Scientist: The target is the Cyclic-phosphate processing Receiver domain-containing protein from Erysipelotrichales: MKKIFVDDKRTFSAAKKYGYNCVRTYQQCITLLSVFKDIDAINLDYDLGGEETGLDILIYMKQNNIKVREIYIHSTHLEGVKEMEKFIKYNFKDVDYLYCPYSE

The starting antibody Fv is: VH: EVQLVESGGGLVQPGGSLRLSCAASGFTFSSYSMHWVRQAPGKGLEWVGALYVGGTTYYNSNLKSRFTISRDTSKNTVYLQMNSLRAEDTAVYYCARTRLPLARGSFGYWGQGTLVTVSS VL: DIQMTQSPSSLSASVGDRVTITCRASESVSSSLSWYQQKPGKAPKLLIYNAKNLQSGVPSRFSGSGSGTDFTLTISSLQPEDFATYYCKQNYSFRNTFGQGTKVEIK

Predicted starting complex, target first:
């Protein structure tokens, strides 16, 4: 029910079809997270057009005890993906994770 | 007030080692990425490496693992350990902090630098 | 590592001139580019972050533009205190890289 998709450029047509609340920016994403606090899934890009990244969203989620069941990454930023995966593995041990670079 | 103070520079012989320190104050030390940047006399800025939030380090590929960045959180200090020093390592070494508490970013704060001279 | 190439390497200009410095990345860095000013014997100072955003305390005559591979720093009306060396830096990669620098001198 509460699913968030974050991408600064990609069209949202496929993500909306799968029930995602779609946002363009780090700030929009953390605003939703602060309201929801317990979510079913989040699907992240790394590069979001600003200084903040998908990794910063994960850091926010950990620091603010956001509960999440599934985490997906659709970014092609290889260094960013590797750092996000490392952060997830260490900090979100009971969460299902999948790398899905093709979400449409 | 954010302050960064480098120390530990000096004269060292080729093949030697030196550890630089960057004492930090005025911010939550563990929340920021810390970077080392050097500048050889009359030359441009060269990024040396970083210790990112979460503890991962990255280095300039051209320095071939001769340099190691570490920190002591109890002392709010980041270190640059330099080994197998060469004449081309002669430079002013700056530490820098990112503008915001983010995984990456621009360098909003800089120390004044410490000079390392590698000469026989 | 991502290579950053600045152009020109130096320029001479007069007070009041419009000055343009370019920075080209070897691959896309999106908007993850910042500009720094450095005067002799001093640490660098951040001017522009995220390609176009003016750092607090920096005069509005400085502006940045571009994304991807091509970036520009503009000083709309050069002032005496603007004679310095300017550097771009990408942080798209975790291995940051600076441009070679552009020295702006008095004509």
């Amino acid at each position: 029910m509460k699913k968030i998709f974050v991408d600064d450029k990609r069209t949202f047509s496929a993500a909306k079809k799968y029930g995602y609340n779609c946002v363009r920016t780090y700030q929009q994403c953390i605003t939703l997270l602060s309201v929801f606090k317990d979510i079913d899934a989040i699907n992240l890009d790394y590069d979001l057009g600003g200084e903040e990244t998908g990794l910063d969203i994960l850091i926010y989620m950990k620091q603010n005890n956001i509960k999440v069941r599934e985490i997906y990454i659709h970014s092609t930023h290889l260094e960013g993906v590797k750092e996000m995966e490392k952060f997830i593995k260490y900090n979100f041990k009971d969460v299902d994770y999948l790398y899905c670079p093709y979400s449409e | 007030e954010v302050q960064l103070v480098e120390s530990g520079g000096g004269l060292v012989q080729p093949g030697g080692s030196l550890r630089l320190s960057c004492a930090a104050s005025g911010f939550t030390f563990s929340s920021y990425s810390m970077h080392w940047v050097r500048q050889a006399p009359g030359k441009g800025l060269e990024w040396v490496g970083a210790l990112y939030v979460g503890g991962t380090t990255y280095y300039n590929s051209n320095l071939k693992s001769r340099f190691t960045i570490s920190r002591d959180t109890s002392k709010n200090t980041v270190y640059l350990q330099m080994n197998s020093l060469r004449a081309e390592d002669t430079a002013v070494y700056y530490c820098a902090r990112t503008r915001l508490p983010l995984a990456r970013g621009s360098f909003g704060y800089w120390g004044q630098g410490t000079l390392v001279t590698v000469s026989s | 590592d991502i290579q950053m190439t600045q152009s020109p390497s130096s320029l001479s200009a007069s007070v009041g001139d419009r000055v343009t410095i370019t920075c080209r990345a070897s691959e896309s860095v999106s908007s993850s580019l910042s500009w720094y000013q450095q005067k002799p014997g001093k640490a660098p100072k951040l001017l522009i972050y995220n390609a176009k955003n003016l750092q607090s305390g920096v005069p509005s005559r400085f502006s940045g533009s571009g994304s991807g591979t091509d970036f520009t720093l503009t000083i709309s009306s050069l002032q005496p205190e603007d004679f310095a060396t300017y550097y771009c830096k990408q942080n798209y990669s975790f291995r940051n890289t600076f441009g070679q620098g552009t020295k702006v001198e008095i004509k």

Colleague: All structures and binding effects here come from computation, not experiment.

Scientist: Numbering each chain sequentially, with H: for heavy, L: for light and no prefix for the target, what do H:L100H and L:S93Y do?

Colleague: H:Leu100 grazes Glu51, and L:Ser93 hydrogen-bonds to Glu79. Predicted binding is far weaker, with no reliable pose. Tyrosine may be too bulky beside Glu79, though either mutation could be responsible.

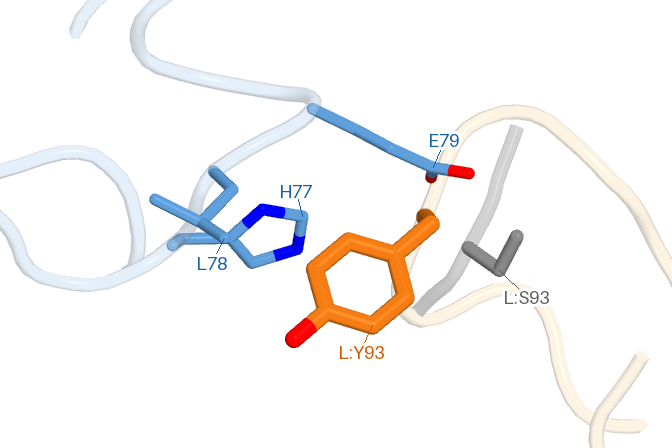
L:S93Y overlaid on the earlier pose near His77 and Glu79, with the old side chain gray, the new orange and target residues blue. Dashes in these pictures mark polar contacts in a single prediction; the text goes by what most predictions agree on, which may be fewer bonds.

Scientist: What about H:R104G, L:Y49M and L:F94R?

Colleague: H:Arg104 salt-bridges Asp47 and touches Thr53, L:Tyr49 meets Glu51, and L:Phe94 lies against Tyr46, Glu79 and Glu83. The variant scores far below the start. It cannot be placed confidently, plausibly because a charge pair and aromatic packing disappear together.

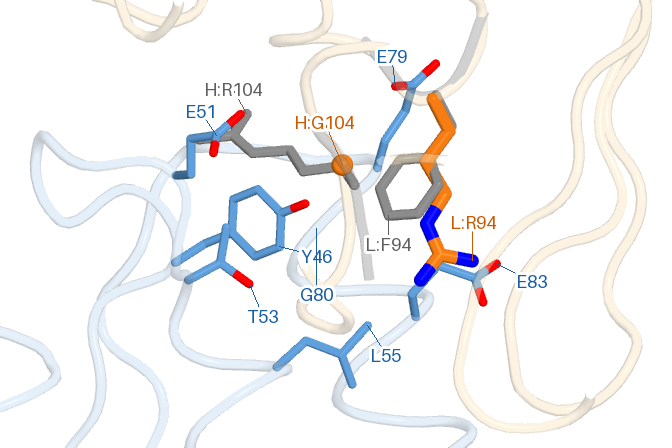
L:F94R and H:R104G overlaid on the earlier pose near Tyr46, Thr53 and Glu79.

Scientist: And L:S93V with L:F94L?

Colleague: Both original residues hydrogen-bond to Glu79, L:Phe94 through its backbone. The calculation strongly disfavors the pair and finds no dependable pose. Losing both hydroxyl and ring probably loosens CDR-L3.

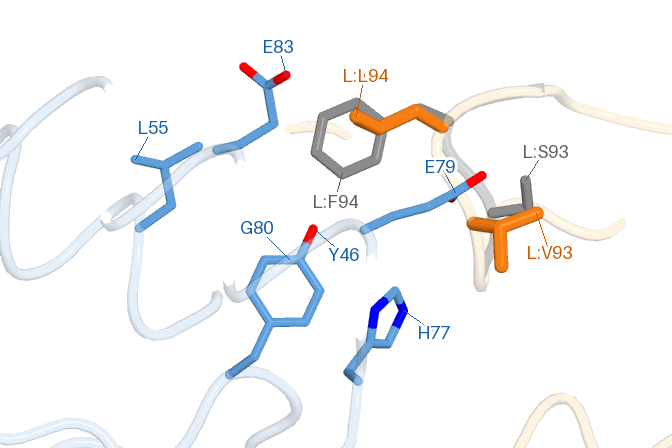
L:F94L and L:S93V overlaid on the earlier pose near Tyr46, Glu79 and Glu83.

Scientist: How do H:R104I and H:S106P fare in CDR-H3?

Colleague: H:Arg104 pairs with Asp47, while H:Ser106 hydrogen-bonds to Glu51 through backbone and side chain. By the model, binding is far less likely. No convincing pose emerges, perhaps because isoleucine lacks the charge and proline cannot donate hydrogen bonds.

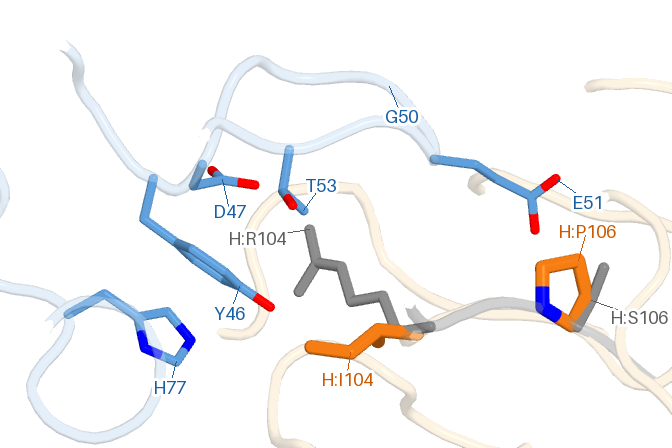
H:R104I and H:S106P overlaid on the earlier pose near Asp47 and Glu51.

Scientist: What happens with H:R99K and H:L100Q?

Colleague: H:Arg99 salt-bridges Glu51, which H:Leu100 skims. Predicted binding is about unchanged, so the start stays. Both replacements only brush Glu51, and glutamine Glu52 too, suggesting this bridge is dispensable.

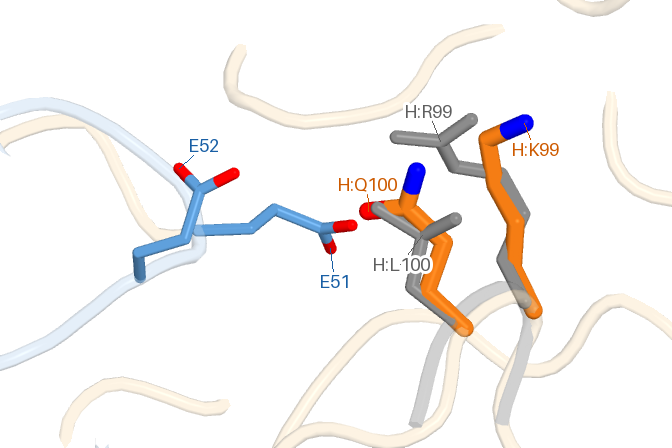
H:R99K and H:L100Q beside Glu51 and Glu52.

Scientist: And the step with H:T56V, H:L102P and L:Y92R?

Colleague: H:Thr56 hydrogen-bonds to Glu83 and Lys86, H:Leu102 contacts Glu51, Glu52 and Asp56, and L:Tyr92 rests on His77. This scores far below the start, without a trustworthy pose. The missing hydroxyl, a proline-distorted loop or lost aromatic packing could each contribute.

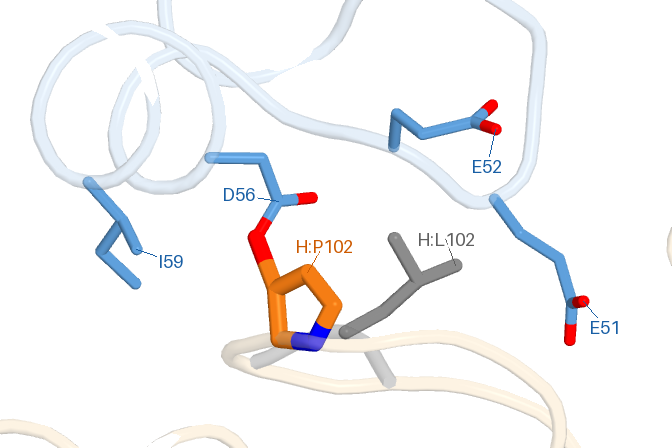
H:L102P near Glu51, Glu52 and Asp56.

Scientist: What about H:G54L, H:L102H and L:K52N?

Colleague: H:Leu102 sits on that acidic patch, while H:Gly54 and L:Lys52 have no lasting contact. This is expected to be a much stronger binder and becomes the best design so far. In CDR-H2, H:Leu54 nestles against the helical residues Leu55, Lys86 and Phe87, with a backbone hydrogen bond to Lys86. H:His102 meets Asp56 and Ile59, and L:Asn52 stays free. L:Phe94 gains His77 and Gly80, though H:Tyr58 loses its bond to Glu83. Burying the new leucine plausibly helps, but no mutation is isolated.

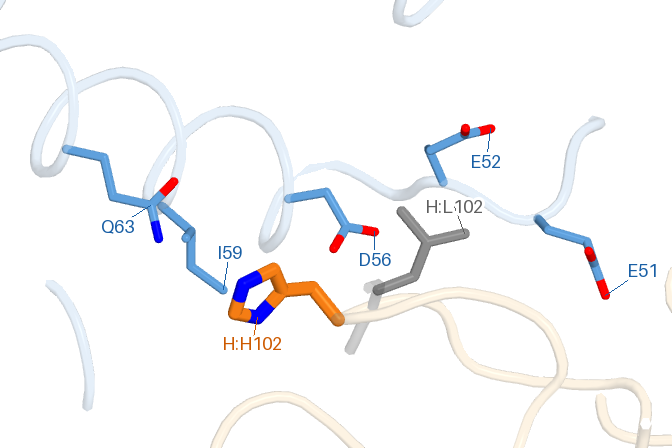
H:L102H near Glu52, Asp56 and Ile59.

Scientist: Carrying those three forward, what do H:L54P, L:S31D and L:F94L do?

Colleague: H:Leu54 and L:Phe94 pack broadly as described, and L:Ser31 grazes Gly49. Predicted binding is weaker. Proline keeps only Phe87 and L:Leu94 only Glu79, while aspartate still grazes Gly49. Reduced packing seems to outweigh H:Tyr58 regaining Glu83.

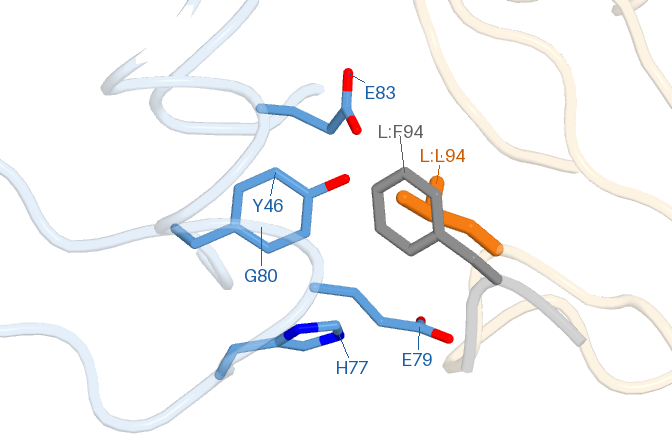
L:F94L near Tyr46, His77 and Glu79.

Scientist: And H:L54G with H:R104G?

Colleague: H:Leu54 covers Leu55, Lys86 and Phe87, while H:Arg104 bridges to Asp47 and leans on Tyr46 and Thr53. The pair scores below the best design so far. Only a faint touch between H:Gly54 and Lys86 remains, so the missing side chains probably explain it.

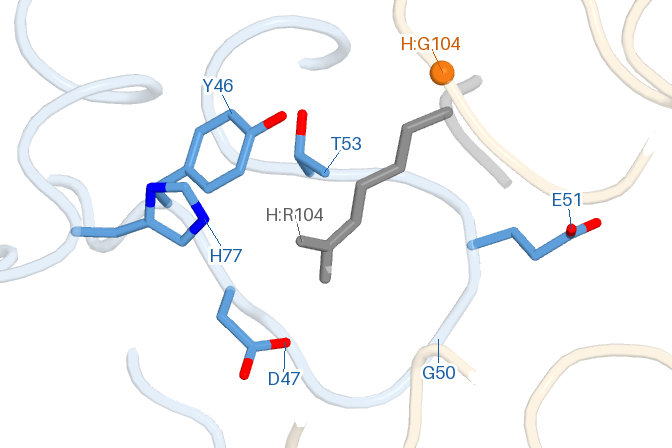
H:R104G near Tyr46, Asp47 and Thr53.

Scientist: How about H:A103I and H:G105F?

Colleague: H:Ala103 just reaches Asp56, and H:Gly105 Glu51. The calculation heavily disfavors this step. Isoleucine meets Leu55 and phenylalanine brushes Tyr46, but H:Arg104 loses Asp47 and Thr53, and H:Ser106 its backbone bond to Glu51. Added bulk apparently displaces these neighbors.

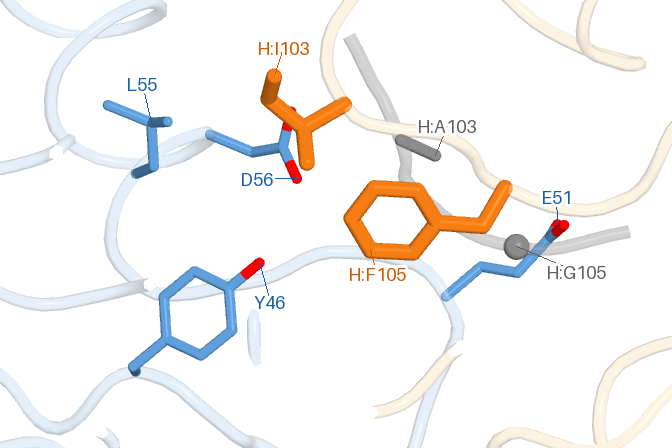
H:A103I and H:G105F near Tyr46, Glu51, Leu55 and Asp56.

Scientist: What comes of H:A103D, L:S30D and L:S31D?

Colleague: L:Ser30 hydrogen-bonds to Asp47, while H:Ala103 and L:Ser31 skim Asp56 and Gly49 respectively. Predicted binding is much weaker, and the pose is uncertain. The acidic surface likely repels the added carboxylates.

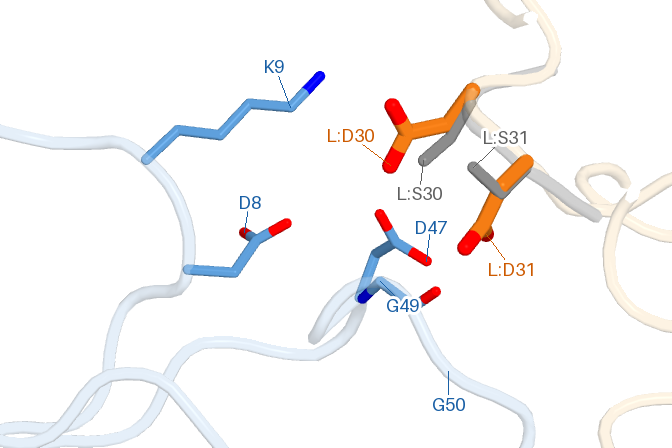
L:S30D and L:S31D overlaid on the earlier pose near Asp47 and Gly49.

Scientist: And H:Y58F with H:P101D?

Colleague: H:Tyr58 rests against Glu79, and H:Pro101 grazes Asp56. This is expected to be a weaker binder. Both contacts persist, so they don't explain it, though charge repulsion or a looser loop might.

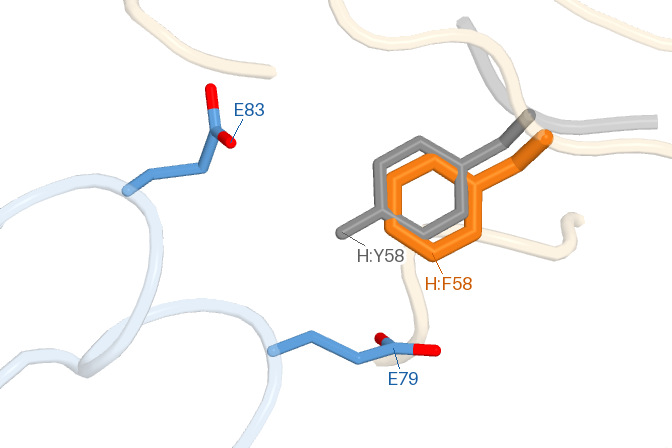
H:Y58F beside Glu79 and Glu83.

Scientist: What about H:Y58N with L:S31A?

Colleague: H:Tyr58 contacts Glu79, and L:Ser31 is at the edge of Gly49. The model makes this far less likely to bind. Asparagine hardly reaches Glu79, alanine holds nothing, and packing disappears between H:Thr56 and Glu83 and between L:Phe94 and Gly80. The H:Tyr58 ring may brace its neighbors.

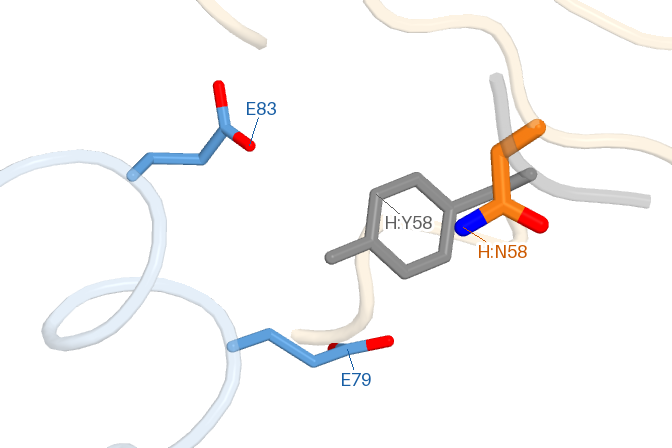
H:Y58N beside Glu79 and Glu83.

Scientist: How do H:R99F, H:R104H and L:N50G fare?

Colleague: The arginines pair with Glu51 and Asp47 respectively, and L:Asn50 hydrogen-bonds to the Gly49 backbone and touches Gly50. The calculation disfavors the combination. Histidine packs against and hydrogen-bonds to Tyr46, but both salt bridges and the Gly49 bond vanish, along with some CDR-H2 packing. The new bond presumably cannot compensate.

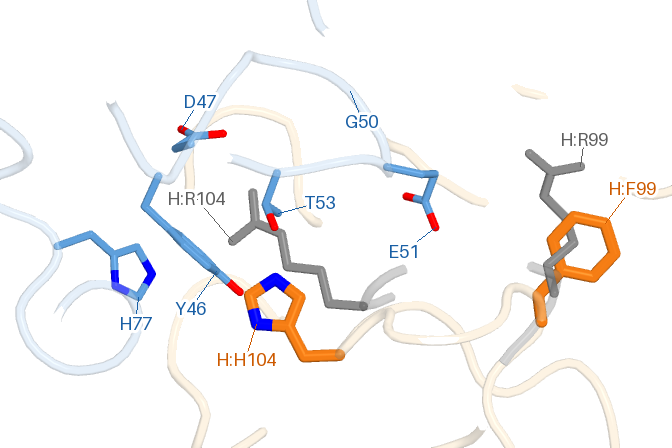
H:R104H and H:R99F near Tyr46, Asp47 and Glu51.

Scientist: And L:Y49L with L:F94M?

Colleague: Framework residue L:Tyr49 brushes Glu51, while L:Phe94 spans Tyr46, His77, Glu79, Gly80 and Glu83. Predicted binding is weaker. Leucine settles on Glu51 and H:Tyr58 bonds to Glu83, but methionine retains only Glu79 and Glu83. As with L:F94L, a ring seems to fill this site better.

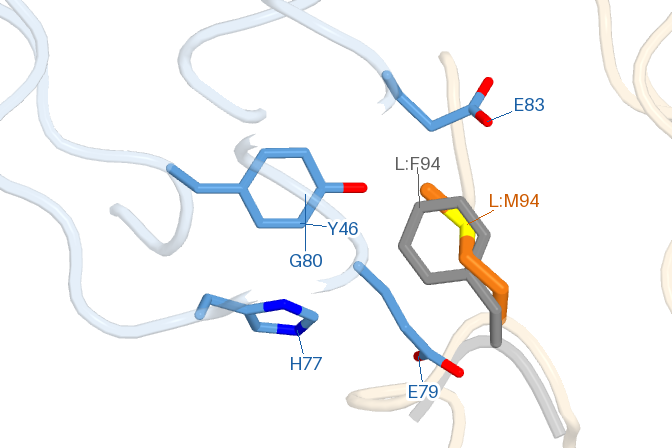
L:F94M near Tyr46, Glu79 and Glu83.

Scientist: What do H:G55N and L:S31R do?

Colleague: H:Gly55 lightly touches Lys86, and L:Ser31 Gly49. The pair scores above the best design so far and replaces it. Asparagine has no stable contact and arginine merely grazes Gly49, so contacts offer no explanation. Longer-range attraction to the acidic surface is one possibility.

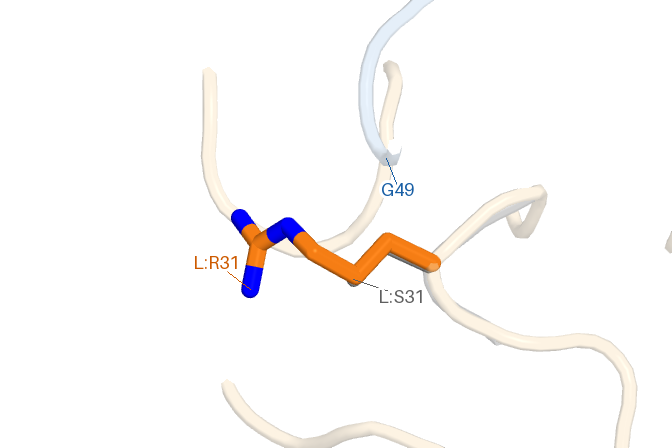
L:S31R beside Gly49.

Scientist: With those kept, what about H:S106R and L:Y49N?

Colleague: H:Ser106 hydrogen-bonds to Glu51, and L:Tyr49 now packs against it. This is expected to be a far weaker binder. Arginine salt-bridges Glu51 and asparagine hydrogen-bonds to it, but the serine's backbone bond goes, as does H:Thr56 packing against Glu83. Close fit may matter more here than charge.

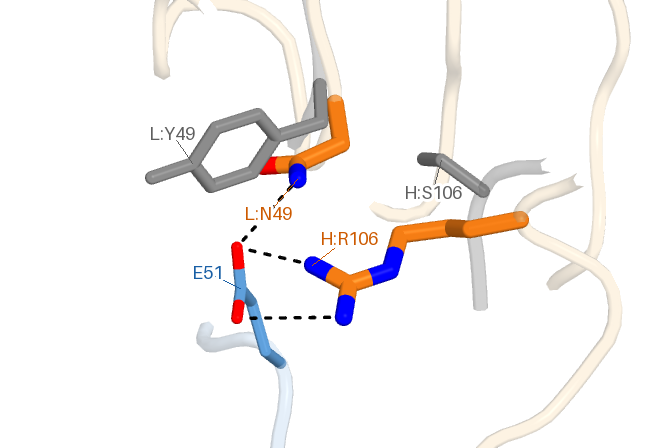
H:S106R and L:Y49N around Glu51.

Scientist: Which design comes out best overall?

Colleague: The one carrying H:G54L, H:G55N, H:L102H, L:S31R and L:K52N, with a confidently modelled interface and far stronger predicted binding than the start: VH: EVQLVESGGGLVQPGGSLRLSCAASGFTFSSYSMHWVRQAPGKGLEWVGALYVLNTTYYNSNLKSRFTISRDTSKNTVYLQMNSLRAEDTAVYYCARTRLPHARGSFGYWGQGTLVTVSS VL: DIQMTQSPSSLSASVGDRVTITCRASESVSRSLSWYQQKPGKAPKLLIYNANNLQSGVPSRFSGSGSGTDFTLTISSLQPEDFATYYCKQNYSFRNTFGQGTKVEIK

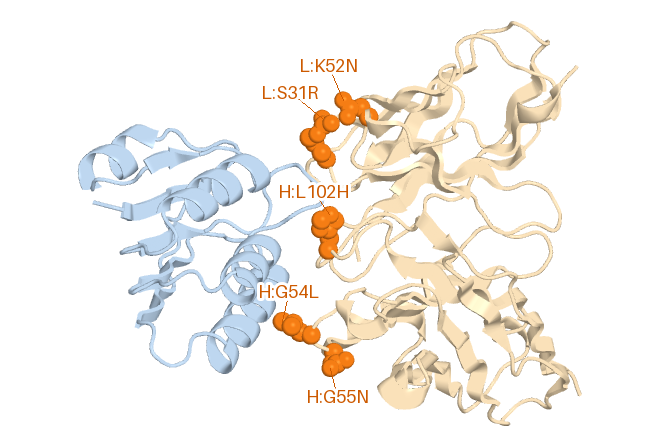
The final complex, target pale blue and binder pale orange, with side chains that differ from the start as orange spheres.

Scientist: So what does this target want from a binder?

Colleague: The predictions favor well-placed polar partners for its acidic residues: H:Arg104 and L:Ser30 at Asp47, a small H:Ser106 at Glu51, L:Ser93 and L:Arg95 at Glu79, and H:Thr56 at Glu83. They also favor hydrophobic H:Leu54 against Leu55 and Phe87, and aromatic rings at L:Phe94, L:Tyr92 and H:Tyr58. H:Arg99 appears to tolerate lysine.

They argue against adding aspartates near the acidic surface, enlarging H:Ala103 and H:Gly105, putting proline at contact positions, or trading snug hydrogen bonds for a bulky salt bridge. Since every step combines mutations, each single-position preference remains an inference.